A lysine, long and positively charged, stands on a strand beside a largely hydrophobic patch of the target, a DUF3006 domain-containing protein from a Clostridiales bacterium. The binder facing it is a 92-residue minibinder.

Target sequence: MIDRFLSYSLRWACPIKLVYLQDGQMKTGNITVVSLGEDSFEYTTARKKTPQTMQVADVLAASYARGDDGDTLKKERQAQEKETDEG

Starting binder: NNKKKKKKKKERRLAKQGIRIIEEEGEKVLKGDEQSAIFLFALLIVGEKLAKQLKSKKLKKTVRRTRESLRGYPIPPEYYPYVASNLPINLN

Co-folded model of the target and the binder:
Amino acid sequence: MIDRFLSYSLRWACPIKLVYLQDGQMKTGNITVVSLGEDSFEYTTARKKTPQTMQVADVLAASYARGDDGDTLKKERQAQEKETDEG
Amino acid sequence: NNKKKKKKKKERRLAKQGIRIIEEEGEKVLKGDEQSAIFLFALLIVGEKLAKQLKSKKLKKTVRRTRESLRGYPIPPEYYPYVASNLPINLN
Repeated sequence: MIDRFLSYSLRWACPIKLVYLQDGQMKTGNITVVSLGEDSFEYTTARKKTPQTMQVADVLAASYARGDDGDTLKKERQAQEKETDEG
Repeated sequence: NNKKKKKKKKERRLAKQGIRIIEEEGEKVLKGDEQSAIFLFALLIVGEKLAKQLKSKKLKKTVRRTRESLRGYPIPPEYYPYVASNLPINLN
């Protein structure tokens, strides 16, 4: 489910790794989603901070970026906040 | 005719690119870059589906060979849901 990774990147402002088509070429790379539309999304990369647009249909696969275990660390932080008592 | 010839050229190019990308990421994993393995699994999912769509025996062999070389690699099952694919692709 590509939408899961796009939403994840948007929600946490963090990179995800894609396999995608651009100008008829298959490419891979890390991107960070900055806005998510119905059929397209805007993203930035480490090299280009100006938002670019990609069609969702052009994304062939997605995974979390290097060293990112997705929701696991975020869930652990949330659980720690619940266990923390004031006082 | 020209449309069909253009489509065949795109298909051949995409199959070659898929092979190269899988082989390059596979080399990283074989050299001990364990963190590349998760993305390599995403590439193998794409590669398998793409090989079927493009009817590429070469890409199919690359996917199979790479999967065999990872057979003893300890990828935790919880990483499998991290990958997704958007296939078949529109080559028009």

Every structure and binding outcome described here is predicted by computation, not measured.

At the start, the binder's first helix meets target Lys17, Gln25, Met26 and Thr28, its second helix covers target Val19 and Leu60, and a later loop reaches target Ile2 and Phe5. Each candidate adds mutations to the running best, initially this binder, and is compared with it.

The first candidate, P81L/L87V, ranks about level with the start. In the binder's loop, Leu81 gives up proline's faint contact with target Phe5, while Val87 settles against target Leu60, which leucine only grazed. Neither mutation is kept.

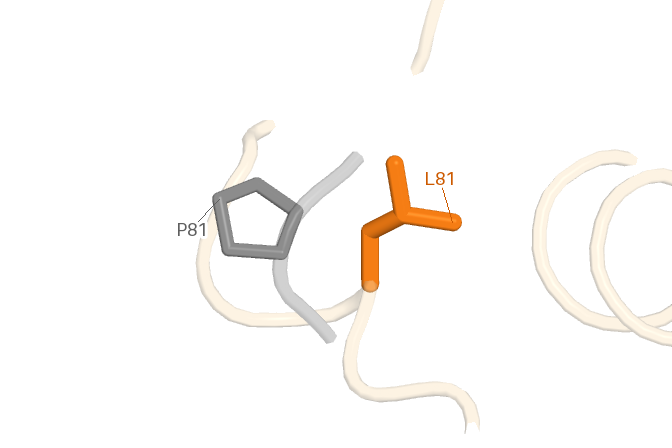
P81L, with the old binder laid onto the new pose, the old side chain gray and the new orange; target residues, blue in close-ups, are too distant to be drawn here. Dashes in these pictures mark polar contacts in a single prediction; the description keeps to bonds found in a majority of the models.

R13Y/E25D ranks far lower, with no reliable placement on the target. In the first helix, Arg13 had rested on target Gln25, and Glu25 had formed a salt bridge with target Lys17. The shorter aspartate may not reach that lysine, though the tyrosine could also be responsible.

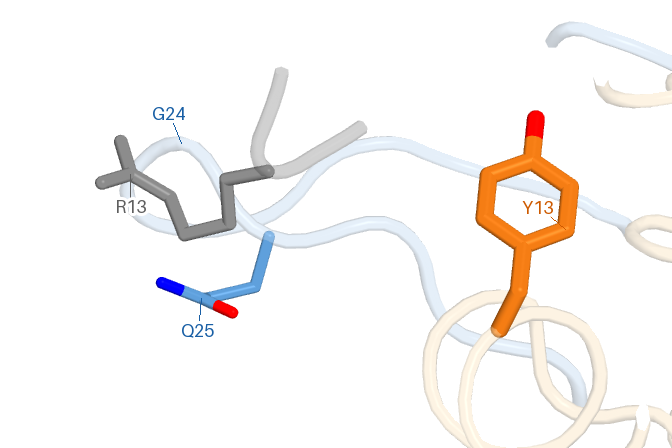
R13Y laid onto the earlier pose, near target Gly24 and Gln25.

E25R/P81L underperforms badly in silico, and its binding mode is uncertain. Arginine replaces the acidic partner of target Lys17 with a like charge. Since P81L was tolerated in the first candidate, the charge reversal is the likelier cause.

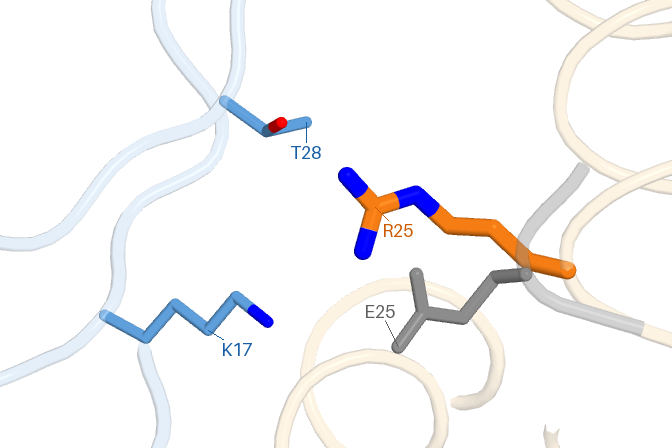
E25R laid onto the earlier pose, near target Lys17 and Thr28.

With D33P/L43N, the binder ranks much lower and has no dependable pose. Proline cannot form the salt bridge that loop residue Asp33 made with target Arg66. In the second helix, asparagine puts a polar amide where Leu43 covered hydrophobic target Val19. Either loss could matter.

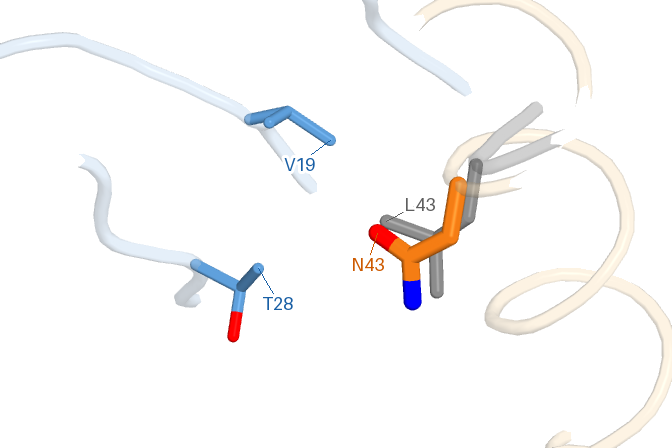
L43N laid onto the earlier pose, near target Val19 and Thr28.

P74S/Y79L outperforms the start in silico and becomes the running best. In the binder's loop, Tyr79 had no stable contact, whereas Leu79 nestles against target Tyr64 and Asp69. The smaller side chain may fit this target loop more easily. Position 74 makes no lasting contact either way, but removing proline frees the backbone and could contribute.

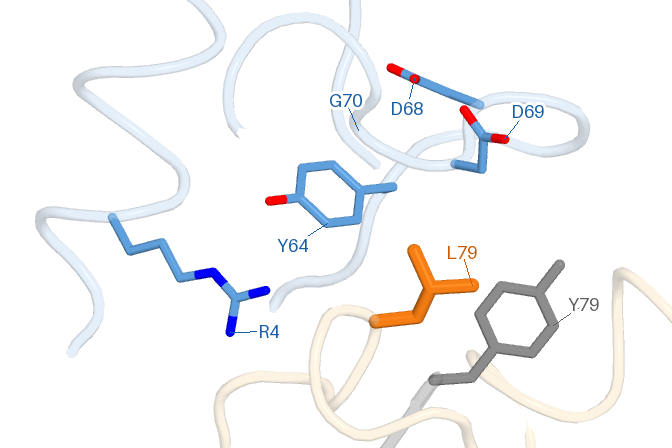
Y79L with target Arg4, Tyr64, Asp68, Asp69 and Gly70.

Adding R13Q/P77S leaves the ranking essentially unchanged, and the pair is set aside. Binder Arg13 now only brushes target Gly24 and Gln25, and glutamine lets that contact go. Loop position 77 engages the target in neither form, so there seems little to lose.

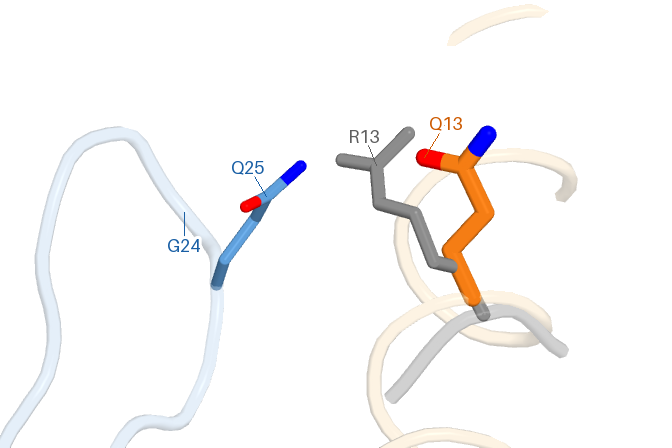
R13Q with target Gly24 and Gln25.

L14Q/P81M ranks far below the running best. Leu14, in the first helix, lay against target Gln25 and Met26, but glutamine retains only Gln25, plausibly because an amide is a poor partner for methionine. Binder Met81 touches target Ser63 as proline did, while nearby Leu79 loses target Asp69, so the loop may also be disturbed.

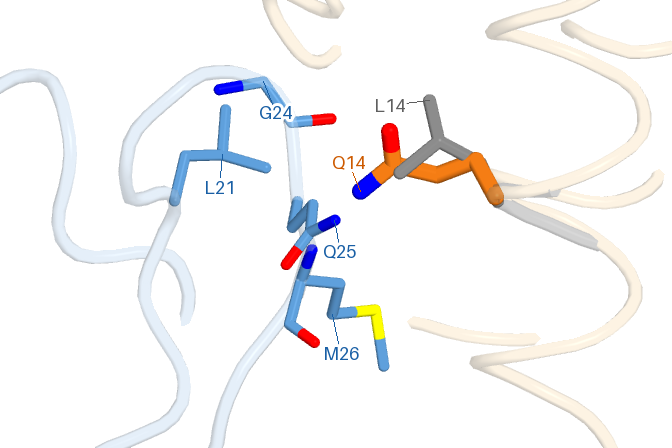
L14Q with target Leu21, Gly24, Gln25 and Met26.

I38P/A84K ranks higher, and both mutations join the running best. Like alanine before it, loop residue Lys84 lies against target Leu60 and pairs with its backbone, but it adds a hydrogen bond to the backbone of target Ala57. In the second helix, Pro38 drops isoleucine's slight contact with target Ser63, and Gln35 gains contact with target Gly67. The benefit could come from the hydrogen bond, an adjustment of the helix, or both.

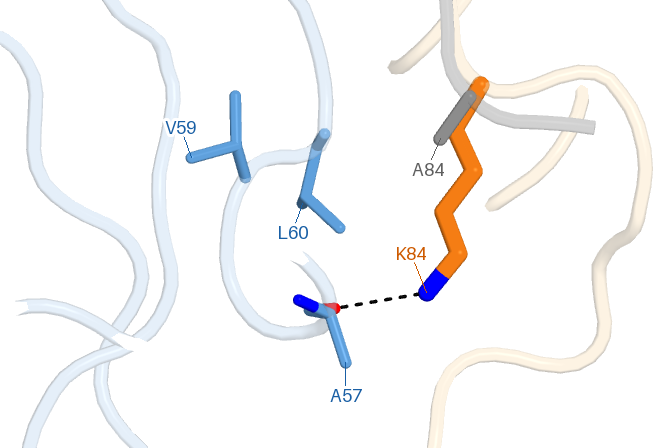
A84K with target Ala57, Val59 and Leu60.

Q35N/E78N underperforms by a wide margin in silico. Binder Gln35 had hydrogen-bonded to target Arg66 and touched Gly67; asparagine, one methylene shorter, merely leans on Arg66. Loop position 78 trades a backbone hydrogen bond with target Arg4 for a bond to the backbone of target Asp69. Binder Pro81 also loses target Ser63, and Tyr82 loses target Ala61, suggesting that the loop shifts.

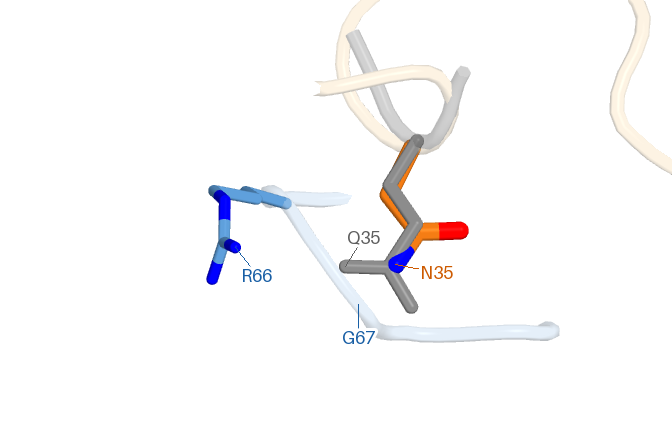
Q35N with target Arg66 and Gly67.

For F39P/L43F, the ranking is far lower and no convincing complex emerges. Binder Phe39 had spread across target Lys17, Leu18, Val19 and Thr28. Proline removes that broad ring and may distort the second helix, while phenylalanine at 43 may crowd target Val19.

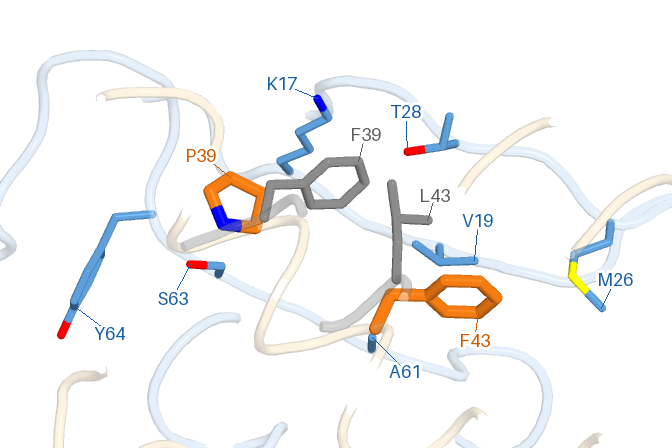
F39P/L43F with target residues including Lys17, Val19, Met26 and Thr28.

Q17L/L79A ranks much lower, leaving the pose unresolved. In the first helix, leucine's side chain cannot reproduce the hydrogen bond from Gln17 to the backbone of target Met26. In the loop, alanine is probably too short to span target Tyr64 and Asp69.

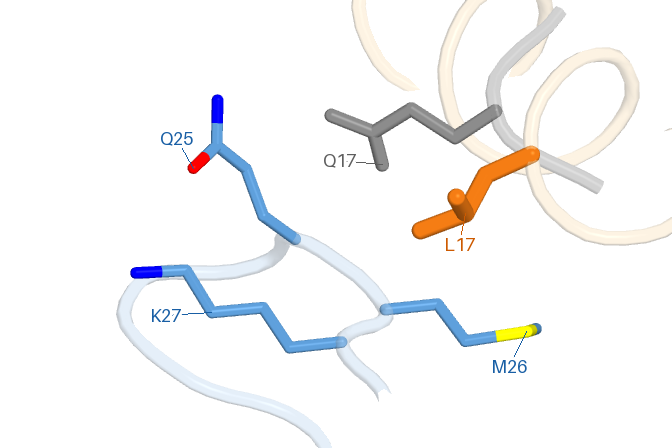
Q17L with target Gln25, Met26 and Lys27.

The pair L43K/L79I underperforms severely in silico and cannot be placed with confidence. Lysine would bring a charge against target Val19, where shedding water is costly. Isoleucine branches closer to the backbone than leucine and may fit target Tyr64 and Asp69 differently, but its own effect is unknown.

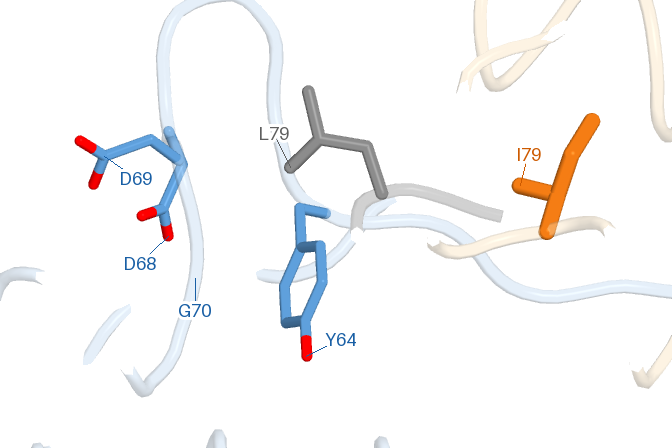
L79I laid onto the earlier pose, near target Tyr64, Asp68, Asp69 and Gly70.

L79S/V83Y ranks far lower. Binder Ser79 only skims target Arg4 and Asp69, losing leucine's contact with target Tyr64, and a new contact between binder Phe39 and target Ser63 does not compensate. Position 83 stays at the fringe of target Leu60 and Ala61, so the lost leucine packing is the more apparent explanation.

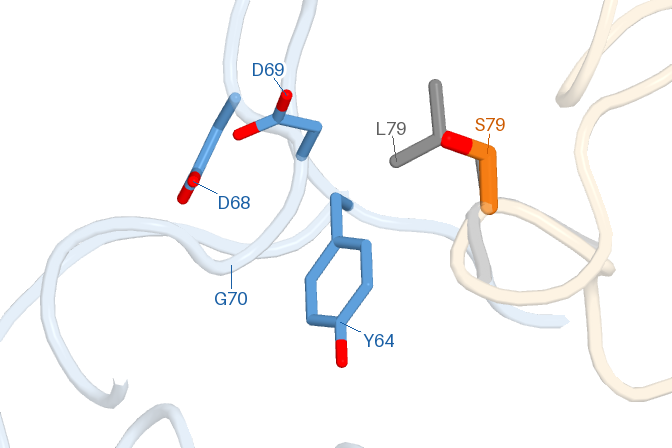
L79S with target Tyr64, Asp68, Asp69 and Gly70.

F39Y/P81E greatly underperforms the running best in silico and yields no trustworthy pose. Tyrosine adds only a hydroxyl to binder Phe39, but a ring lying across target Lys17, Leu18, Val19 and Thr28 may have little room for a polar group. In the loop, glutamate replaces the rigid proline that rested on target Ser63 with a flexible, charged residue. The two effects cannot be separated.

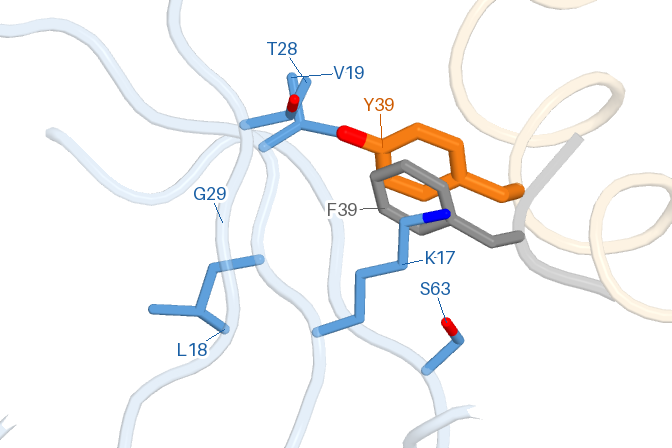
F39Y with target Lys17, Leu18, Val19, Thr28, Gly29 and Ser63.

E78K/Y82N ranks lower than the running best. Binder Lys78 loses the backbone hydrogen bond to target Arg4. Asn82 keeps tyrosine's backbone pairing with target Ala62 and its contacts with target Met1, Ile2 and Phe5, but no longer packs against Ala61 and Ala62. Elsewhere, binder Val83 picks up target Ala61, and Gln35 replaces Asp33 in packing against target Arg66. The surviving backbone pairing may limit the damage.

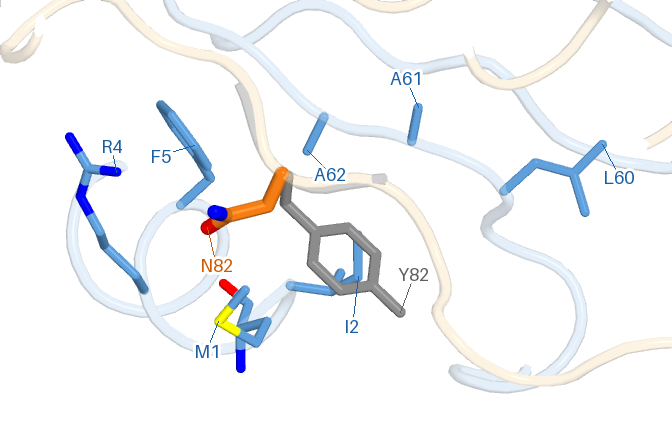
Y82N with target residues including Met1, Ile2, Phe5, Ala61 and Ala62.

With L43Q/L50F, the binder ranks far lower and sits differently on the target. Both positions lie in its second helix. Gln43 hydrogen-bonds to target Thr28 instead of covering target Val19, and Phe50 has no lasting contact where leucine met target Met26. One new polar bond apparently does not repay the loss of this hydrophobic packing.

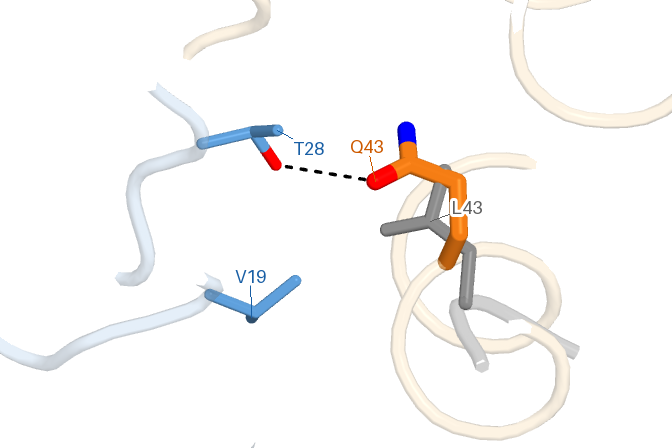
L43Q with target Val19 and Thr28.

L14M/K84I ranks on a par with the running best and is not carried forward. Binder Met14 keeps target Gln25 and exchanges target Met26 for Leu21, another hydrophobic partner. Binder Ile84 retains the packing and backbone pairing with target Leu60 but loses the hydrogen bond to target Ala57, and binder Tyr82 no longer presses against target Ala62. The bond to Ala57 may therefore be dispensable, unless the methionine offsets its loss.

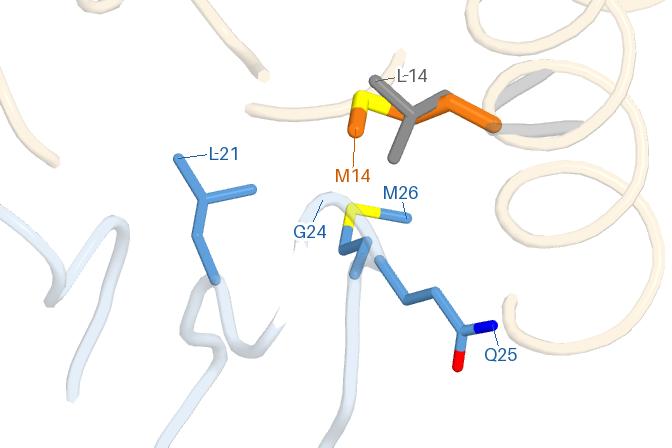
L14M with target Leu21, Gly24, Gln25 and Met26.

The best design overall carries I38P/P74S/Y79L/A84K. It ranks far higher than the start, and its interface is predicted with confidence.

Final binder: NNKKKKKKKKERRLAKQGIRIIEEEGEKVLKGDEQSAPFLFALLIVGEKLAKQLKSKKLKKTVRRTRESLRGYSIPPELYPYVKSNLPINLN

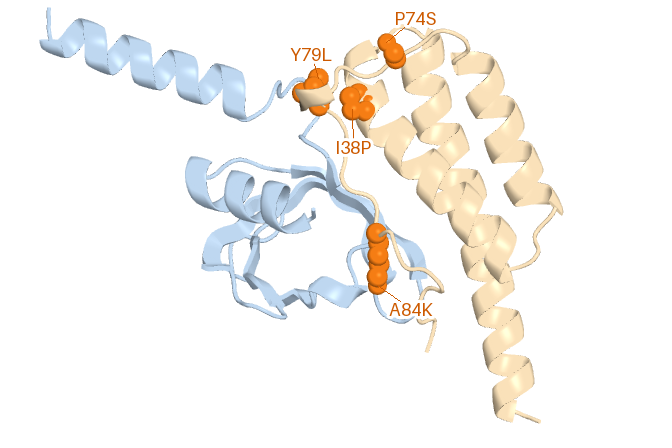
The whole final complex, with the target pale blue, the binder pale orange and the side chains that differ from the start as orange spheres.

The predictions favor a binder that covers the target's strands with closely fitting hydrophobic side chains: Phe39 and Leu43 over target Val19, Leu50 on target Met26, and leucine or methionine at position 14. Around this patch they favor matched polar partners, with Glu25 facing target Lys17, Asp33 and Gln35 facing target Arg66, and Gln17 bonding to the backbone of target Met26. In the binder's loop, they favor leucine at 79 against target Tyr64 and Asp69, tyrosine at 82, and backbone pairing from positions 82 and 84 to target Ala62 and Leu60.

The changes to avoid, by the same predictions, are polar or bulkier residues at 43, proline or tyrosine at 39, small residues at 79, a positive charge at 25, and shorter side chains at 25 or 35. Because the mutations come in pairs, each preference at a single position remains an inference.